User: How does this 65-residue minibinder sit on its target, the TATA-box-binding protein of flowering plants?

Target: MNIVSTVNLDCKLDLKAIALQARNAEYNPKRFAAVIMRIREPKTTALIFASGKMVCTGAKSEQQSKLAARKYARIIQKLGFPAKFKDFKIQNIVASCDVKFPIRLEGLAYSHGAFSSYEPELFPGLIYRMRQPKIVLLIFVSGKIVLTGAKVREETYTAFENIYPVLTEFRKVQQ

Starting design: MTREEELKIFLKFYKKKRKYYYKLYQKIKNSPGGDEDKLFKVAVAFINMDSVLDFIYWDFYLDED

Backbone model:
Amino acid sequence: MNIVSTVNLDCKLDLKAIALQARNAEYNPKRFAAVIMRIREPKTTALIFASGKMVCTGAKSEQQSKLAARKYARIIQKLGFPAKFKDFKIQNIVASCDVKFPIRLEGLAYSHGAFSSYEPELFPGLIYRMRQPKIVLLIFVSGKIVLTGAKVREETYTAFENIYPVLTEFRKVQQ
Amino acid sequence: MTREEELKIFLKFYKKKRKYYYKLYQKIKNSPGGDEDKLFKVAVAFINMDSVLDFIYWDFYLDED
Repeated sequence: MNIVSTVNLDCKLDLKAIALQARNAEYNPKRFAAVIMRIREPKTTALIFASGKMVCTGAKSEQQSKLAARKYARIIQKLGFPAKFKDFKIQNIVASCDVKFPIRLEGLAYSHGAFSSYEPELFPGLIYRMRQPKIVLLIFVSGKIVLTGAKVREETYTAFENIYPVLTEFRKVQQ
Repeated sequence: MTREEELKIFLKFYKKKRKYYYKLYQKIKNSPGGDEDKLFKVAVAFINMDSVLDFIYWDFYLDED
């Protein structure tokens, strides 16, 4: 599981000053208009913008994402900025599972064409765009699956429950 | 298709997606009026895409022994 979250520190930031004072910060404004900062616990990466908006990625749970974001905010406060912690939001939950059987992706794509894109010369997985919940599933021949687009865990669980009978129907029988 | 062939196709797709977001970021950054809200939204979209593809790379193709 990988969590992407955002928060507004609600103050303008001097990114040059942050990069000079913080040990764990990278800033190359010619390439990217944000400071890239990392912490080890929770092991995460933050992108911090001059507007005070921040992206946090790499956390293994929603709670750890919020904890990491708070730690970044505290680092910014210690550097002398009046950082707040406004509008924290889980933007995306990325999850995976393995059904442990191979899948006939061509058959699945043909049967579920309204939801499916499968062009193995361009991308090896089938892209399944589920409408309820609104989740994108990346389905591989191996039976490994990525679910993305959830903002709450229940959407991920429901999407998997909805797709599992379909995966079973198109199980590849070994010969 | 072999696992090696799948990995080659996957890596080509991943590289193309990273180039796409880099070019999109540069276009917005270089636009008259420089819209920081749009730059932030592009950064979030890139991180969402990158987290998915990096997860597939490490978990599906770089199996741990």

Advisor: It uses two helices. Helix 2 lies along the target's strands, with F40 against target F49 and V55, V52 against target V94 and T148, and D37 in a salt bridge with target K53. Helix 1 reaches the loops, where I9, F10 and F13 gather around target F123 and Y25 meets target F32. All structures and outcomes here are computed predictions, judged at the interface rather than measured. Each design is compared with the best so far, called the reference.

User: What does the binder mutation Y22E do?

Advisor: It is predicted to stabilize the complex and is kept. Y22 in helix 1 only grazes target R31, and glutamate makes no lasting contact. Attraction to that arginine at a distance is plausible, but the contacts don't establish a cause.

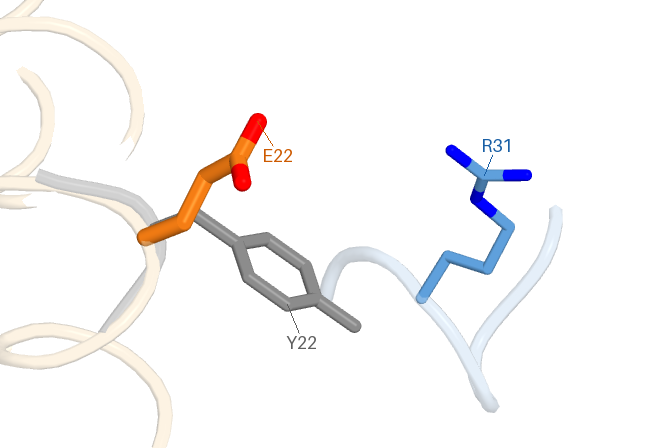
Y22E near target R31, with the old side chain gray, the new one orange and target residues blue. Dashes in these pictures mark polar contacts in a single prediction; some don't hold up in repeat predictions, and the text doesn't count them.

User: What about L39Y with Y61F?

Advisor: This is a predicted loss, so the reference stands. In helix 2, Y39 reaches target A33 and F49 and hydrogen-bonds to the A33 backbone, where leucine has no steady partner. F61 loses the tyrosine's faint contact with target P124 and F140. The contacts don't show which mutation is responsible.

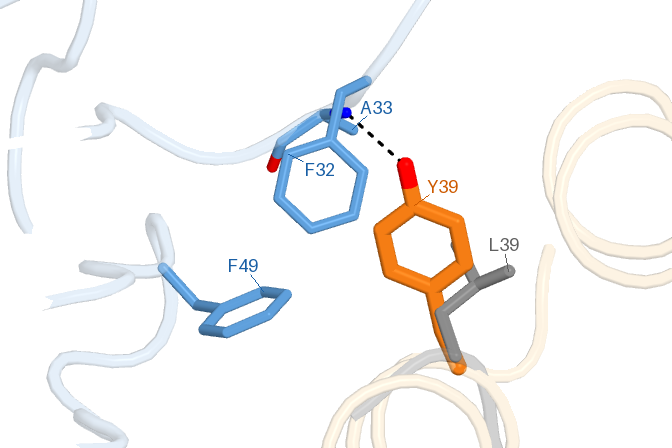
L39Y beside target F32, A33 and F49.

User: And E36Q, F46Y and F60V?

Advisor: Predicted affinity rises, and all three helix 2 mutations carry forward. Q36 gives up hydrogen bonds to target A50 and S51, while position 46 stays out of contact. The smaller V60 keeps target F140 and K144 but releases S96, I145 and V146. Meanwhile, binder F55 gains target M1 and N2, and binder I56 gains target F123. The helix may settle better, though no mutation can be credited alone.

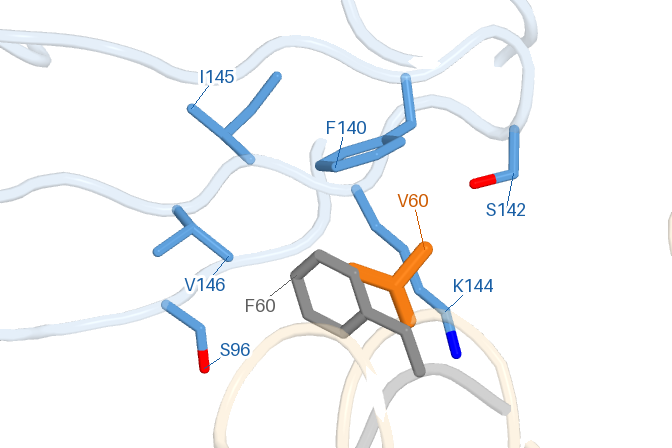
F60V among target S96, F140, K144, I145 and V146.

User: How do F10L, D37Q and V60L fare?

Advisor: They bring a large predicted loss and are dropped. In the reference, F10 rests on target F123 and P124, D37 pairs with target K53, and V60 meets target F140 and K144. The variant cannot be placed reliably, so its contacts are unknown. Neutral glutamine cannot keep the salt bridge, which may contribute.

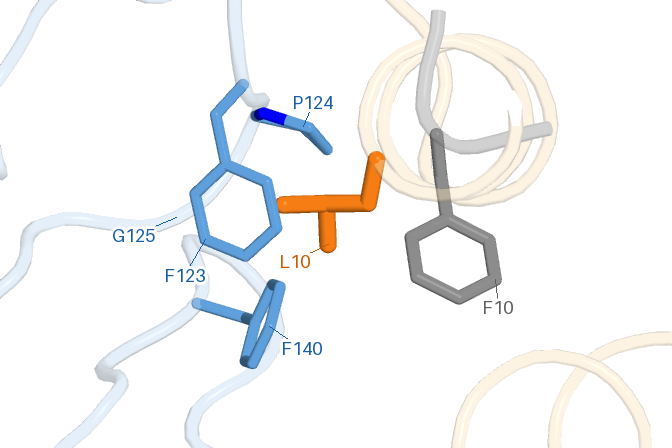
F10L, overlaid on the reference's pose, near target F123, P124 and F140.

User: What happens with S51Y, V52Y and D59W?

Advisor: They are predicted to destabilize the complex greatly, and none is kept. Y51 retains a hydrogen bond to target N2, Y52 trades target T148 for L138, and W59 loses the hydrogen bond to target S96. Binder I47 also leaves target V4 and T57 for F32. Three bulky rings may keep helix 2 from lying close against the strands.

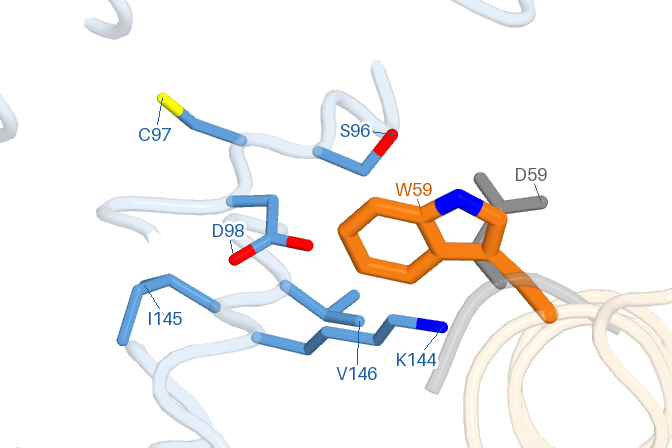
D59W beside target S96, D98 and K144.

User: What about F55T with Y61F?

Advisor: This design is superior by the score and becomes the reference. T55 keeps target V94 and V146 while releasing M1, N2 and S96. F61 covers target P124 and F140, as the tyrosine does in this background. Binder I56 gains target L138, and binder N48 loses target N92. A compact residue at 55 may suit the strands, but its effect isn't isolated.

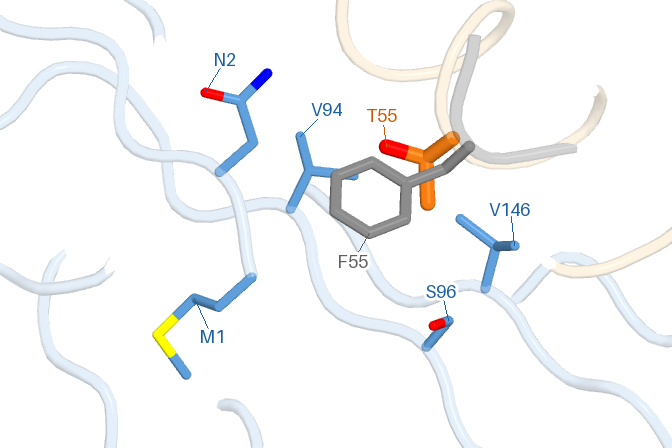
F55T with target M1, N2, V94, S96 and V146.

User: And I9V, S51A and I56A?

Advisor: Predicted affinity is about unchanged, and the reference stays. V9 remains on the target loop, exchanging E121 for P124, and binder position 51 is marginal either way. A56 loses target F123 and L138 and only skims F140 and V146, while binder D63 gains target K144. The isoleucine's broad contact appears dispensable in this combination.

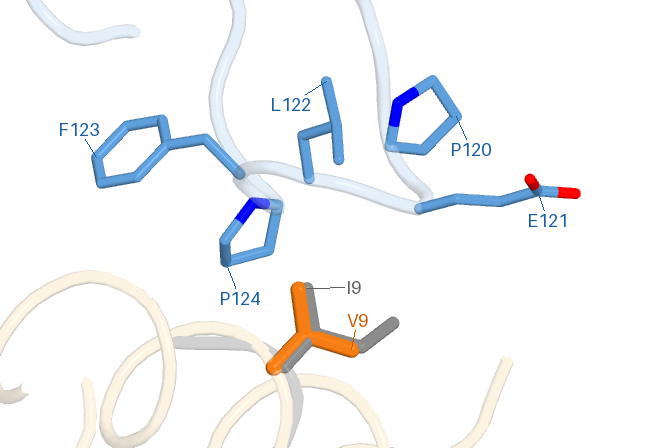
I9V along the target loop from P120 to P124.

User: What do F10L, L39Y and S51A do?

Advisor: Predicted affinity falls, so they are set aside. L10 still meets target F123 and P124, Y39 adds target A33 and F49, and A51 remains peripheral. Binder Q26 and K29 lose hydrogen bonds to the backbone of target R31 and K30, respectively. Leucine may match the target's aromatic and proline rings less well than phenylalanine does, though the lost bonds could also matter.

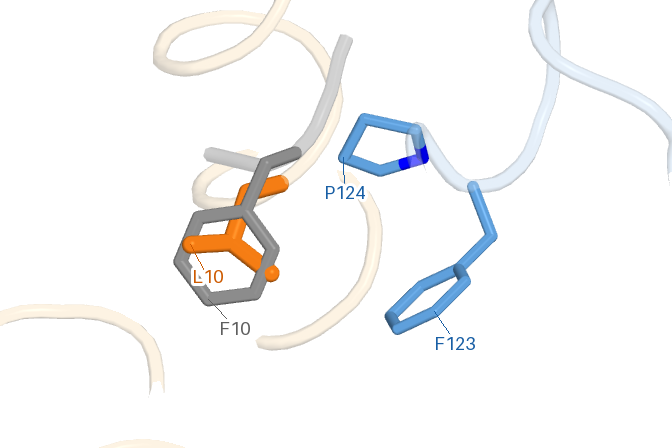
F10L against target F123 and P124.

User: How about I9M with Y25V?

Advisor: This helix 1 pair is inferior by the score and isn't kept. M9 spreads further along the target loop, adding P120 and P124, but V25 loses the tyrosine's contact with target F32 and its hydrogen bond to the A33 backbone. Binder I56 also loses target F123. Valine may be too short to reach the target's F32 ring.

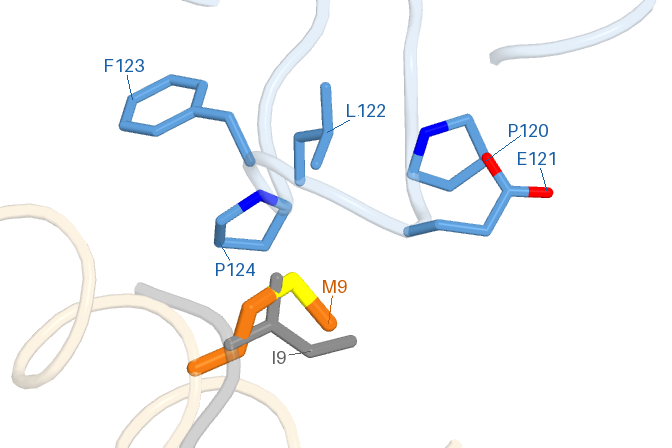
I9M beside target P120 through P124.

User: And Q26M, D37E and D65H?

Advisor: The design is about level by the score, leaving the reference in place. M26 loses a hydrogen bond to the target R31 backbone, while E37 preserves the salt bridge with target K53. In the binder's tail, H65 removes both a salt bridge with target K144 and a repulsion from target D98, changes that may cancel.

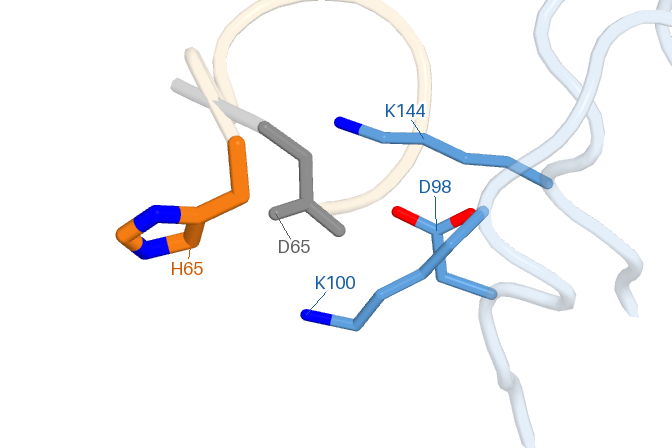
D65H near target D98, K100 and K144.

User: What comes of Y25M, L39Y and L53M?

Advisor: They give a predicted gain and form the new reference. M25 keeps target F32 but loses the hydrogen bond to the A33 backbone. Y39 now bonds to that backbone and lies against target F32, A33 and F49. Position 53 has no steady contact before or after. Since L39Y appears in two losing designs that retain Y25, two tyrosines may compete for one site, with flexible methionine making room. The accompanying mutations leave that uncertain.

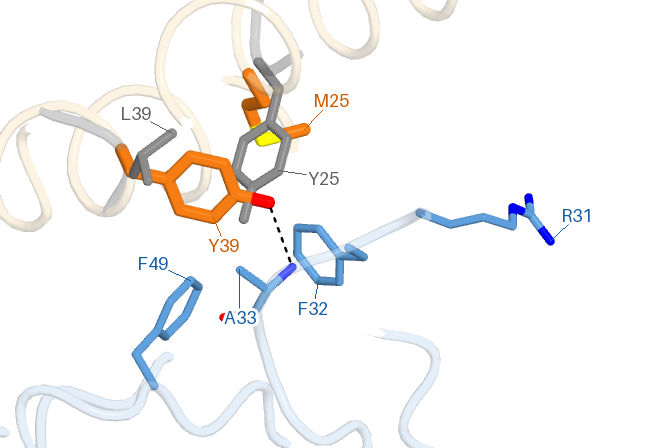
Y25M and L39Y around target R31, F32, A33 and F49.

User: What about I9V, V44I and I47S?

Advisor: Predicted stability hardly moves, so the reference holds. V9 again swaps target E121 for P124, and I44 adds target Q91 to its contact with T6. S47 only brushes target V4, L47, V55 and T57, which the isoleucine covers. The contacts don't explain why loosening this largely hydrophobic patch is tolerated.

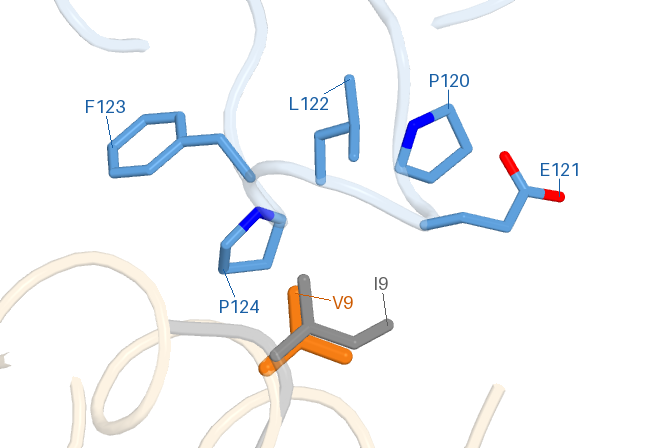
I9V next to target P120 through P124.

User: And V44I alone?

Advisor: It is predicted to be neutral and isn't adopted. Either side chain rests on target T6, so the extra carbon apparently adds little. That makes it an unlikely compensation for I47S in the previous design.

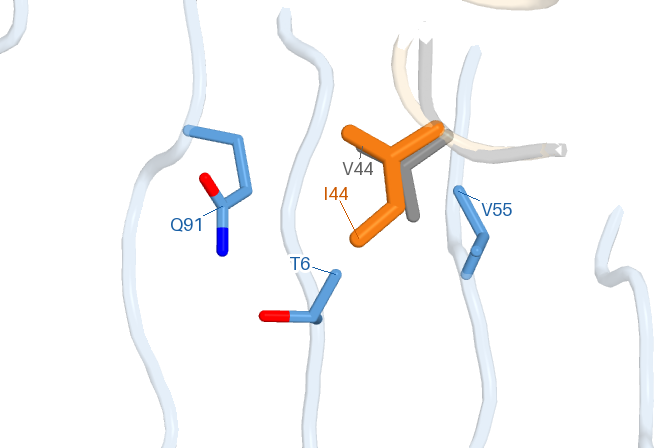
V44I with target T6, V55 and Q91.

User: How do I9K, V52H and I56M fare?

Advisor: Predicted affinity falls sharply, and the reference stays. K9 forms a salt bridge with target E121 but abandons L122 and F123. H52 and M56 keep their predecessors' partners, while binder Y39 loses target F32 and binder V44 loses target T6. A charge pair may poorly replace hydrophobic contact at 9, and histidine may be too large or polar against target V94 and T148.

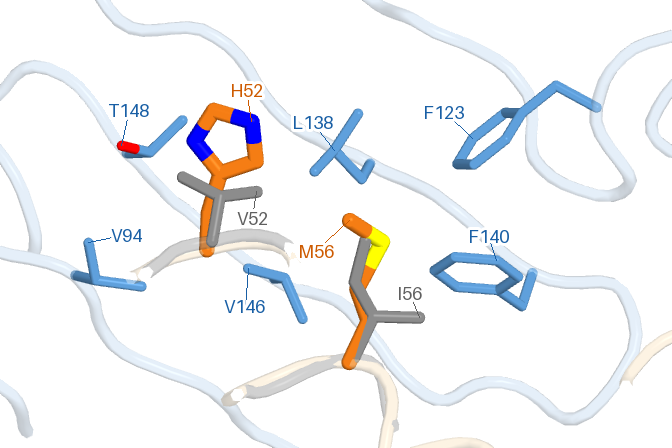
I56M and V52H among target V94, F123, L138, F140, V146 and T148.

User: What do E6Q, I9V and S51A do?

Advisor: They roughly tie with the reference by the score and aren't carried forward. Q6 rests on target P124 as glutamate does, suggesting the charge matters little. V9 loses target E121 but keeps L122 and F123, and A51, like serine, only skims the strands.

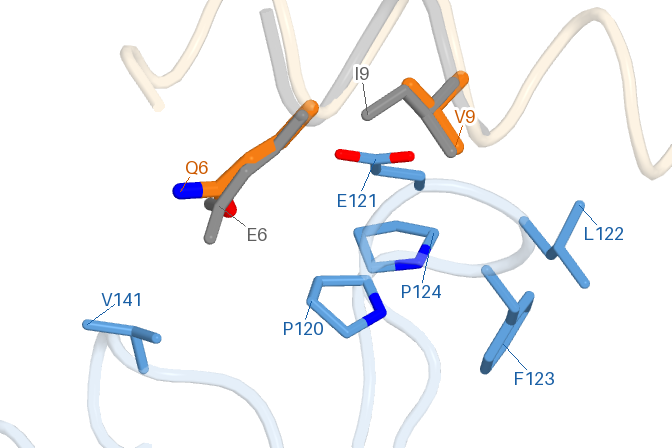
I9V and E6Q near target P120 through P124 and V141.

User: And I9P, F10L and F13Y?

Advisor: They are predicted to destabilize the complex and are dropped. P9 makes only glancing contact with the target loop, and L10 keeps target P124 but loses F123, which Y13 still meets. Proline lacks a backbone amide hydrogen and may distort helix 1, compounding the loss of the ring at 10.

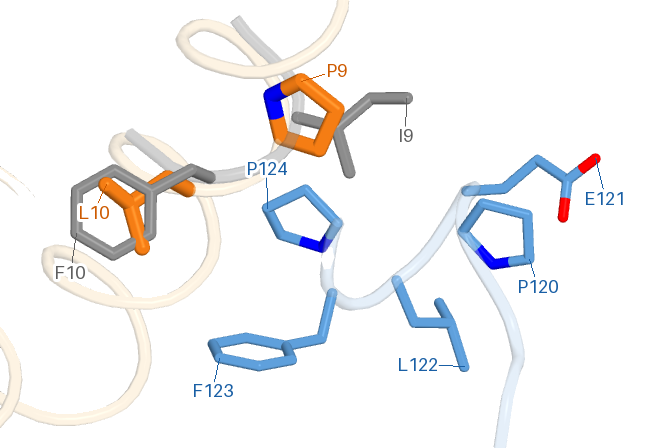
I9P and F10L beside target P120 through P124.

User: What about I9V, I47T and I56A?

Advisor: There is no clear predicted gain or loss, so the reference remains. V9 holds target L122 and F123, and T47 keeps target V4, V55 and T57 while losing L47. A56 gives up most of the isoleucine's contact, but binder M53 reaches target F123, perhaps compensating.

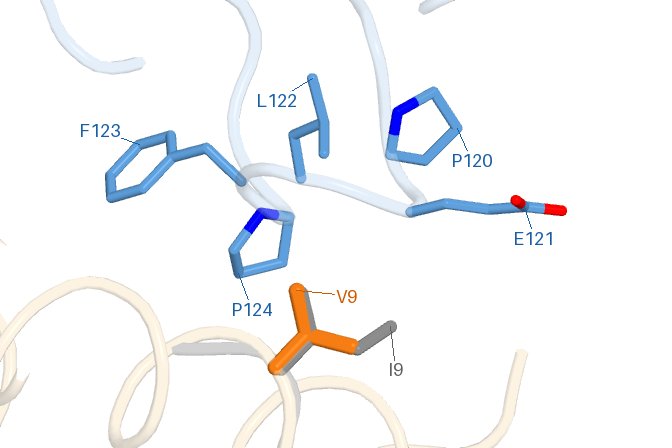
I9V facing target P120 through P124.

User: Which design is best overall?

Advisor: The one carrying Y22E, Y25M, E36Q, L39Y, F46Y, L53M, F55T, F60V and Y61F. It is far superior to the start by the score, and its interface is confidently predicted.

Final design: MTREEELKIFLKFYKKKRKYYEKLMQKIKNSPGGDQDKYFKVAVAYINMDSVMDTIYWDVFLDED

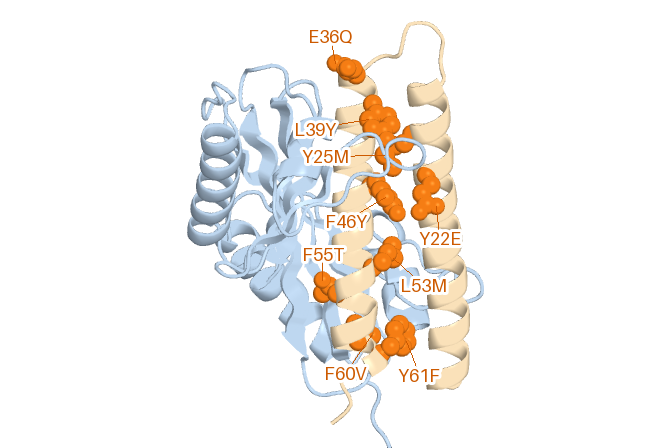
The whole final complex, with the target pale blue, the binder pale orange and side chains that differ from the start as orange spheres.

User: What does this target want from a binder?

Advisor: The predictions favor hydrophobic cover on the loops at both ends of the site. Around target F123, that means isoleucine or valine at binder position 9, alongside F10 and F13. At target F32 and A33, they favor flexible M25 together with Y39, which supplies a ring and a hydrogen bond.

Along the strands, they favor compact binder residues V52, T55 and V60, with an acid at 37 for target K53 and D59 bonding to target S96. Binder F40 makes broad contact but is never varied, while I47 and I56 tolerate smaller replacements.

They disfavor designs with leucine at binder position 10, lysine or proline at 9, valine at 25, or bulky rings at 51, 52 and 59. These mutations all come in combinations, so their individual effects remain inferences.